# Sequence variants of a minibinder against a cyanobacterial HEAT repeat protein

The starting design is a 63-residue minibinder that meets its target with two helices and the long loop between them. The target is a HEAT repeat domain-containing protein from Cyanophyceae, possibly a single domain of it. All structures and binding outcomes here are computed predictions, not experimental measurements.

Target sequence: MTFEAAIAYTETLRVRKDLEASQLKSEIEALIKTSNGARGFFVSFLTGEWELADIPSEAIIQALQAEPNAIAELLVKNLAMSTAMAITHQRNGNLEQAHGSERVAKRTALLIEKVDLPEVRAIAVQMQNSAIFNTGDYKAFLEKWGYDAEQKQAIANVLTITS

Starting design: ESREEARAVAEALYRAFEAFVPPGRNPFAYEKFGFDPNGRLRFDPDELSEEEAIERLVAFFRR

Backbone model:
């Protein structure tokens, strides 16, 4: 499944009113088994108008828990990026976009808390250490996006609260 | 149909760039095609239809 197809498929899952919880869980499990599937799912789910992103059902949490290696790094990276971007948008006076990034960060943090996975916690610690000490496995990732000291501190803070 | 699907994909990509990517690092920064500083998809209607602009955006993400 391509990244674009995963985005489109996630939208179809959102609008289907005939899915039982077990069917939704199975559909999401299948979707997130691949990198492109997981990336497409999270892009659509976290940034869109799906109410379950704000109040995740057990079906969604269990589906994510079934594929810990597929989703752990994506969750932590998405939280870091959206947290940093909220600050960027605030600085630029783009308050609507800042609220959008804050919403994505909140939704992502809630998923991290609810899935409660050691794989996610391990990456969260690595990301936090890189943000604080400018070393380690996520130093290059943070430098790639050009985050400054304030943004890195915000990333470290949000990862302390959610881990 | 295919057009509705392409539009849903483009809208989600727009939201993703808005939420995750610094404006200066957005490869679609608008001069003739891309996202303006407010995160809205912009293109020259004399050069591209909306459908063509969405398809170009989708094709870029397949790389």
């Amino acid at each position: 499944m391509t990244f674009e197809a995963a985005i489109a498929y996630t939208e179809t899952l959102r609008v289907r009113k005939d899915l039982e919880a077990s069917q939704l869980k199975s559909e999401i499990e299948a979707l997130i088994k691949t990198s492109n599937g997981a990336r497409g799912f999270f892009v659509s789910f976290l940034t869109g108008e799906w109410e379950l992103a704000d109040i995740p059902s057990e079906a969604i949490i269990q589906a994510l828990q079934a594929e810990p290696n597929a989703i752990a790094e994506l969750l932590v990276k998405n939280l870091a990026m959206s947290t940093a971007m909220a600050i960027t948008h605030q600085r630029n006076g783009n308050l609507e976009q800042a609220h959008g990034s804050e919403r994505v960060a909140k939704r992502t943090a809630l998923l991290i808390e609810k899935v409660d996975l050691p794989e996610v916690r391990a990456i969260a610690v690595q990301m936090q250490n890189s943000a604080i000490f400018n070393t380690g496995d996520y130093k290059a990732f943070l430098e790639k996006w050009g985050y400054d000291a304030e943004q890195k501190q915000a990333i470290a803070n949000v990862l302390t609260i959610t881990s | 149909e295919s057009r509705e699907e392409a539009r849903a994909v483009a809208e989600a990509l727009y939201r993703a760039f808005e939420a995750f990517v610094p404006p200066g690092r957005n490869p679609f920064a608008y001069e003739k095609f891309g996202f303006d500083p407010n995160g809205r998809l912009r293109f020259d209607p004399d050069e591209l239809s909306e459908e063509e602009a969405i398809e170009r955006l989708v094709a870029f993400f397949r790389r």

The binder's first helix supplies most of the interface. Its Glu5, Val9 and Leu13 lie across a target patch of Phe3, Glu4, Ile7 and Ala8. Further along, binder Arg15 hydrogen bonds to target Thr47, and binder Phe20 sits among target Asn78, Met81, Ser82 and Val104. The loop brings Pro22 and Arg25 against target Trp145, while the second helix rests on target Phe3 and Glu4. Each design below is compared with its parent, the best design up to that point.

## 1. E5L/R15V/V58P

The E5L/R15V/V58P design ranks lower than the start. In the parent, binder Glu5 touches target Ala8, Arg15 bonds to target Thr47, and Val58 meets target Glu4. The variant cannot be placed reliably. Lost hydrogen bonds and a helix-disrupting proline are both plausible causes, but their effects cannot be separated here.

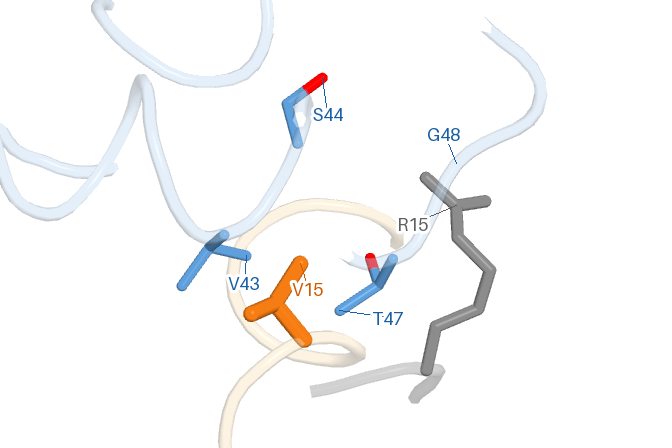
R15V overlaid on the parent's pose near target Thr47 and Gly48, with the old side chain gray, the new one orange and target residues blue. These views use one predicted model apiece and draw its polar contacts as dashes; the description keeps to bonds found in a majority of the models.

## 2. V9Y/R15Y/E18H

Predicted affinity falls with V9Y/R15Y/E18H. The edits put rings in place of Val9, which lies against the target's Ile7 patch, Arg15, which bonds to target Thr47, and Glu18, beside target Gln97. Crowding or lost polar contacts may be responsible, though no dependable pose emerges to show either.

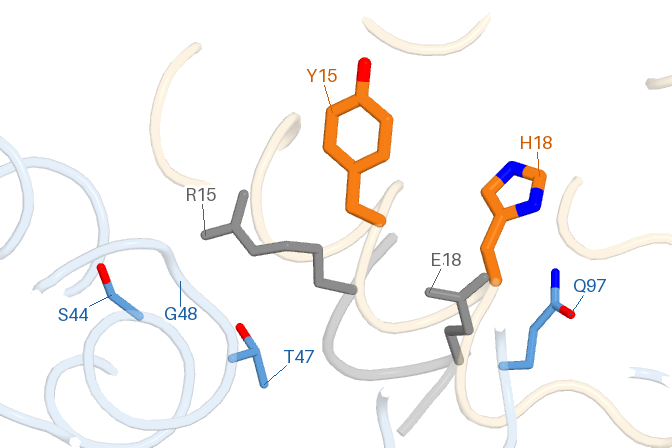
R15Y and E18H overlaid on the parent's pose, with target Thr47 and Gln97.

## 3. E18R

E18R ranks higher and becomes the parent. Like the glutamate, arginine lies against target Gln97 and keeps a backbone hydrogen bond with target His89. The binder shifts, however: its Phe61 moves from target Phe3 to Glu4, and that glutamate loses its packing with binder Val58 and its salt bridge with binder Arg62. Charge or side-chain length may matter, but the contacts do not explain the gain.

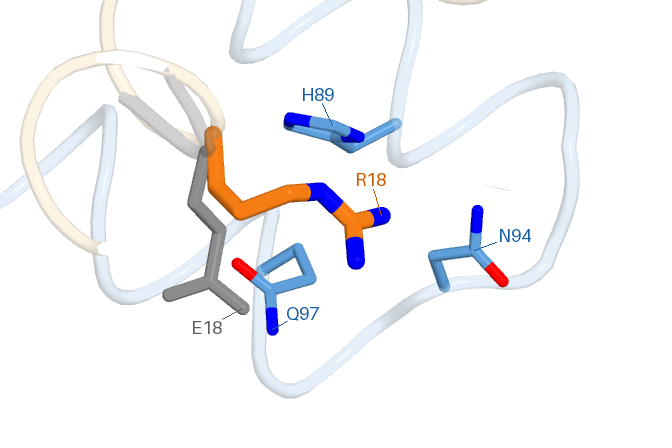
E18R beside target His89, Asn94 and Gln97.

## 4. F20V

With F20V, the design ranks lower. Valine still touches target Met81 and Ser82 but no longer reaches Asn78 or Val104. The small, branched side chain probably underfills a site that the phenyl ring spans.

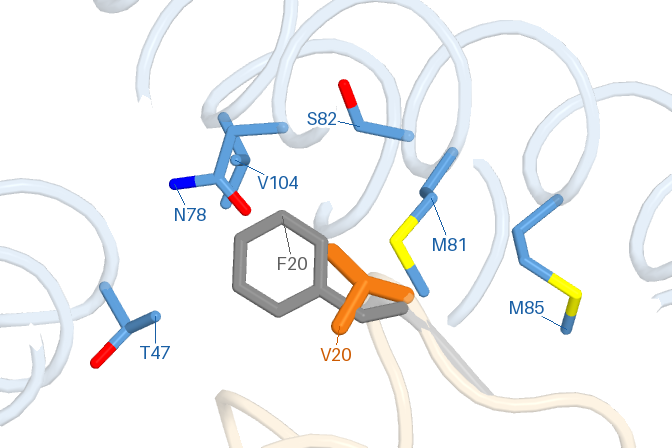
F20V among target Asn78, Met81, Ser82 and Val104.

## 5. R15V

R15V alone makes predicted affinity fall sharply. In this parent, binder Arg15 forms a salt bridge with target Glu11 and hydrogen bonds to the backbone and side chain of target Thr47. A valine side chain can do neither, and the variant has no trustworthy pose, suggesting that the arginine anchors the helix.

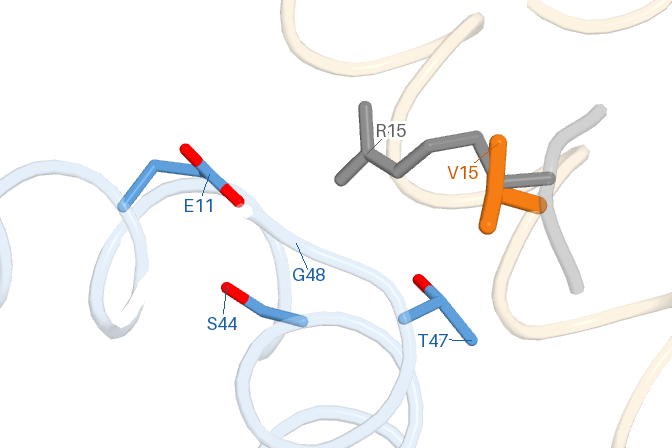
R15V overlaid on the parent's pose, with target Glu11 and Thr47.

## 6. V21I/K32N/P45L

Predicted affinity rises with V21I/K32N/P45L, and all three edits are carried forward. Binder Lys32 only grazes target Arg39, whereas Asn32 settles against target Leu74 and Lys77, hydrogen bonding to the Leu74 backbone and to target Asn78. Binder Glu31 also gains a salt bridge with target Lys77. Ile21 keeps the valine's contact with target Trp145, and position 45 has no lasting contact in either design. The new polar network is a plausible explanation, although no edit is tested alone.

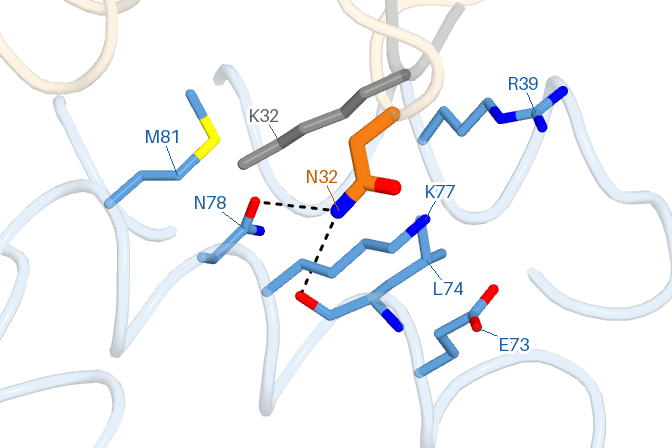
K32N near target Arg39, Leu74, Lys77 and Asn78.

## 7. Y30W

Y30W ranks lower than the new parent. Both rings lie against target Met81 and Trp145, but only tyrosine hydrogen bonds to target Asn78. The larger aromatic surface apparently does not make up for a well-placed hydroxyl.

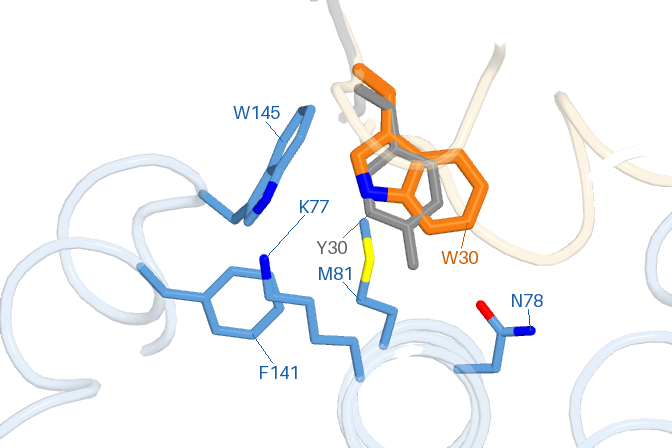
Y30W beside target Asn78, Met81 and Trp145.

## 8. Y14N

The Y14N design ranks far lower. Binder Tyr14 merely brushes target Gln97, and asparagine makes no persistent contact. Yet the pose shifts, separating binder Pro23 from target Thr88 and binder Tyr30 from target Met81 and Trp145. Tyr14 may therefore support the binder's own structure and so position the loop.

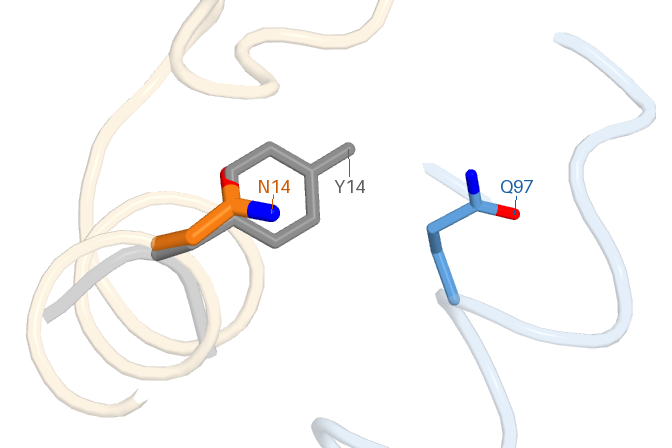
Y14N near target Gln97.

## 9. R18M/Y30E/G34P

Together, R18M/Y30E/G34P lower predicted affinity. Binder Met18 retains the arginine's contacts, but Glu30 loses the tyrosine's hold on target Asn78, Met81 and Trp145, and Pro34 gives up the glycine's faint contacts. Binder Asn32 also disengages from target Leu74, Lys77 and Asn78. The losses suggest a disturbed loop without singling out one edit.

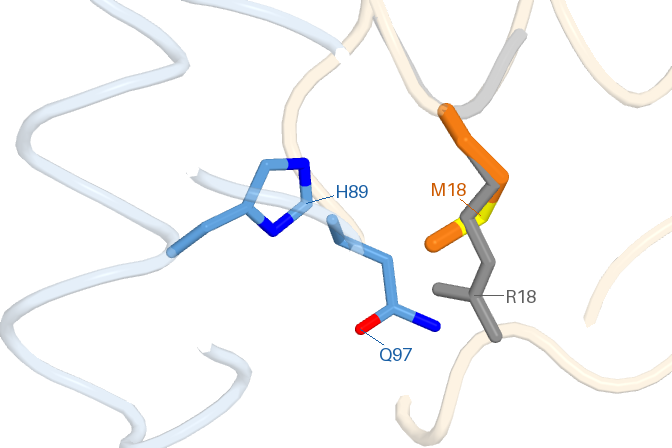
R18M beside target His89 and Gln97.

## 10. R18N

R18N ranks lower. The contacts with target His89 and Gln97 persist, but the binder moves. Its second helix gains packing, while its Tyr30 leaves target Met81 and Trp145 and its Glu31 loses a backbone hydrogen bond with target Arg39. Position 18 seems to influence how the whole binder sits, here at the loop's expense.

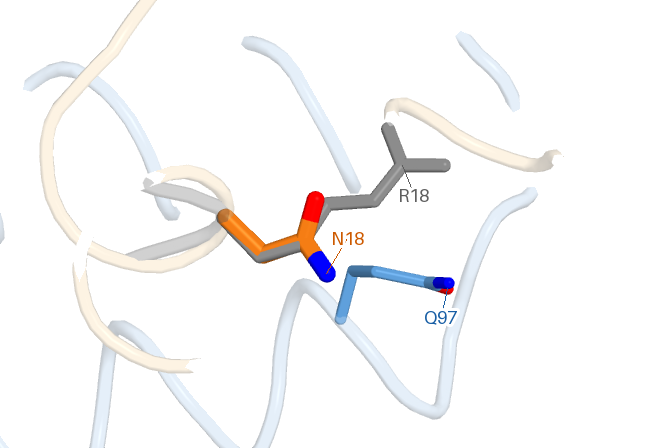
R18N beside target Gln97.

## 11. R18P

Predicted affinity falls steeply with R18P. The parent's arginine meets target His89 and Gln97, whereas the variant cannot be positioned with confidence. Proline lacks the amide hydrogen used in helical bonding and probably distorts the stretch carrying binder Arg15 and Phe20.

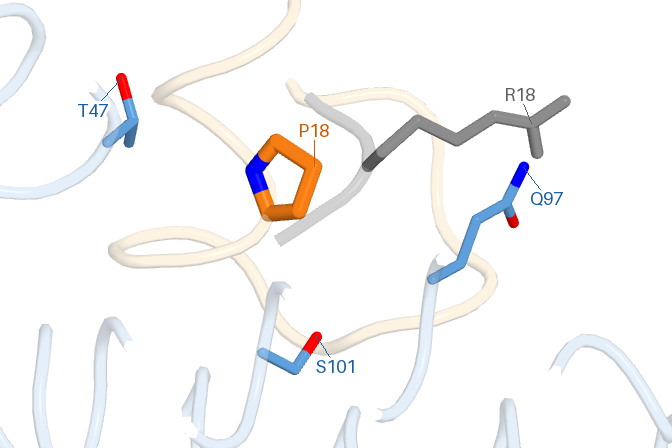
R18P overlaid on the parent's pose, with target Thr47, Gln97 and Ser101.

## 12. F61L

F61L ranks far higher and becomes the parent. Leucine rests against target Glu4 just as phenylalanine does, so the contacts leave this large gain unexplained. A smaller side chain with a strong helical preference may fit better between the second helix and its surroundings.

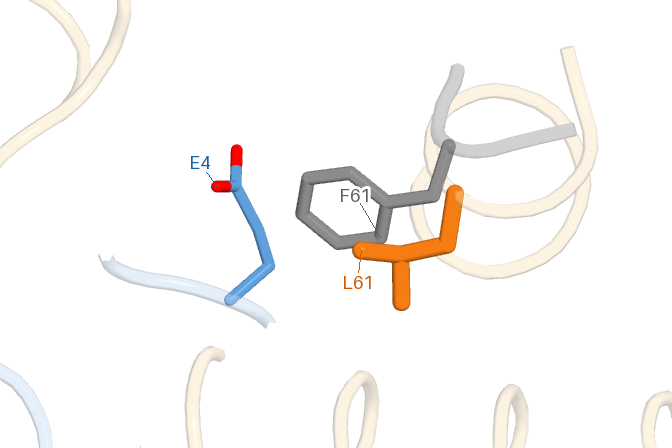
F61L beside target Glu4.

## 13. A19V

A19V leaves predicted affinity essentially unchanged, and the parent is retained. Valine preserves the backbone hydrogen bond with target Ser101 and the contact with target Val104, although binder Arg15 loses its packing against target Thr47. The site appears to tolerate the extra bulk without rewarding it.

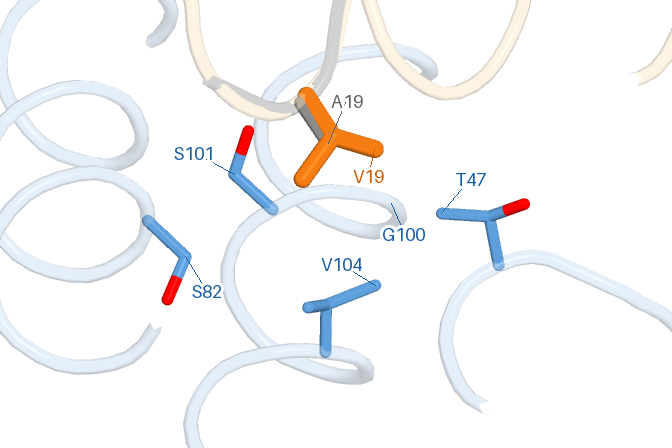
A19V near target Thr47, Ser101 and Val104.

## 14. L13V

The L13V design ranks lower. Leucine reaches target Phe3 and Ile7, while valine only skims Ile7. Elsewhere, binder Val9 gains contact with target Glu4 and binder Ala19 loses target Val104. The shorter side chain probably covers this hydrophobic patch too poorly.

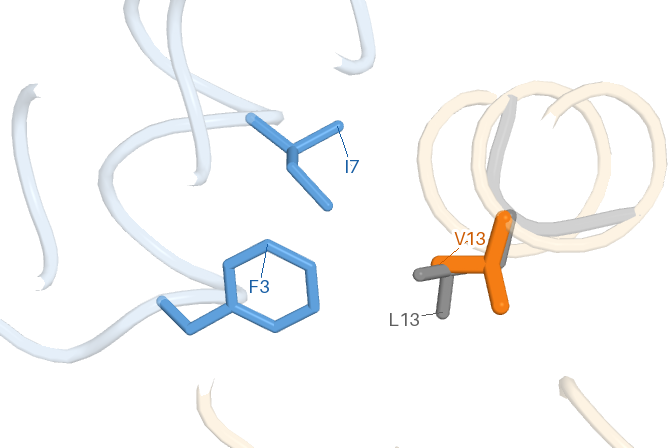
L13V facing target Phe3 and Ile7.

## 15. N32D

With N32D, predicted affinity falls. Aspartate forms salt bridges with target Arg39 and Lys77 but gives up the packing against target Leu74 and the hydrogen bond to target Asn78. Binder Tyr30 also loses its bond to Asn78, and binder Glu31 its salt bridge with Lys77. The added charge appears to displace a more favorable network built around the neutral amide.

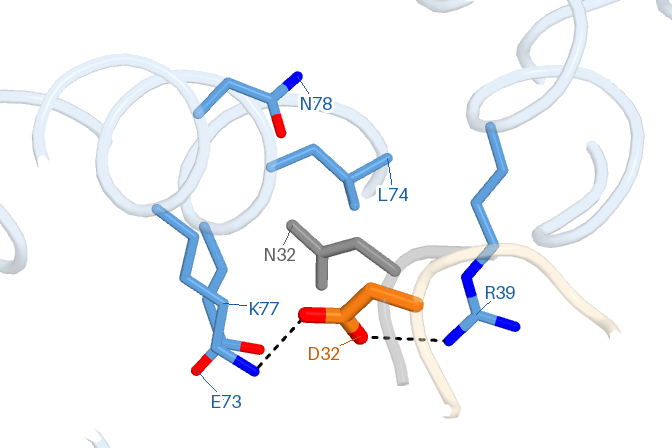
N32D among target Arg39, Leu74, Lys77 and Asn78.

## 16. F20R/R25H/F35M

F20R/R25H/F35M ranks far lower. Binder Arg20 hydrogen bonds to target Asn78 but loses target Ser82 and Val104, while binder Tyr30 and Asn32 lose their own bonds to Asn78. His25 forfeits the arginine's bond to the target Lys144 backbone and its contact with target Trp145. Met35 keeps the phenylalanine's contacts. A charge in the largely nonpolar site around position 20 is probably costly, though the other edits may contribute.

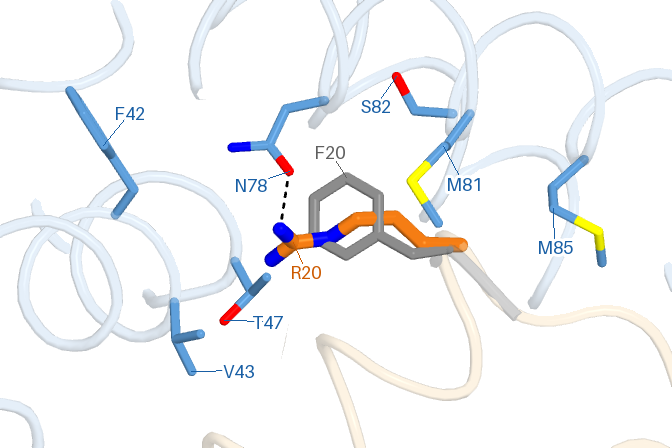
F20R among target Val43, Asn78, Met81 and Ser82.

## 17. F60S

F60S brings a large fall in predicted affinity. Binder Phe60 has only marginal contact with target Glu4, and serine has none that persists. So small a change at the interface hardly accounts for the result, and the ring may instead stabilize the binder's core.

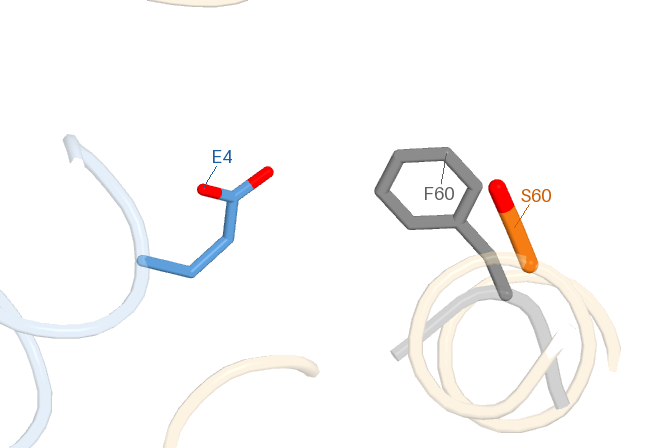
F60S near target Glu4.

## The final design and the target's preferences

Design 12 is the best overall. It carries E18R/V21I/K32N/P45L/F61L and ranks far higher than the start.

Final design: ESREEARAVAEALYRAFRAFIPPGRNPFAYENFGFDPNGRLRFDLDELSEEEAIERLVAFLRR

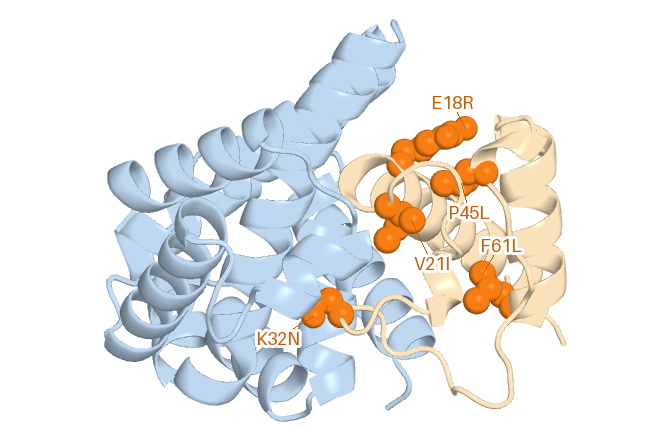
The final complex, with the target pale blue, the binder pale orange and side chains that differ from the start as orange spheres.

On the binder's first helix, the predictions favor arginine at position 15 to engage target Glu11 and Thr47, a hydrophobic side chain with leucine's reach at 13 to cover target Phe3 and Ile7, and phenylalanine at 20 to span the site around target Met81 and Val104. Arginine is the preferred residue among those tried at 18, while 19 accepts alanine or valine.

In the loop, they favor neutral hydrogen-bonding partners for target Asn78, supplied by binder Tyr30 and Asn32. The best design also pairs binder Glu31 with target Lys77 and sets binder Ile21, Pro22 and Arg25 against target Trp145. On the second helix, leucine is strongly preferred to phenylalanine at 61.

The predictions argue against proline within the first helix, shorter side chains at 13, 15 or 20, and an acid at 32. They also favor keeping binder Tyr14 and Phe60, which scarcely meet the target but are costly to replace with small polar residues.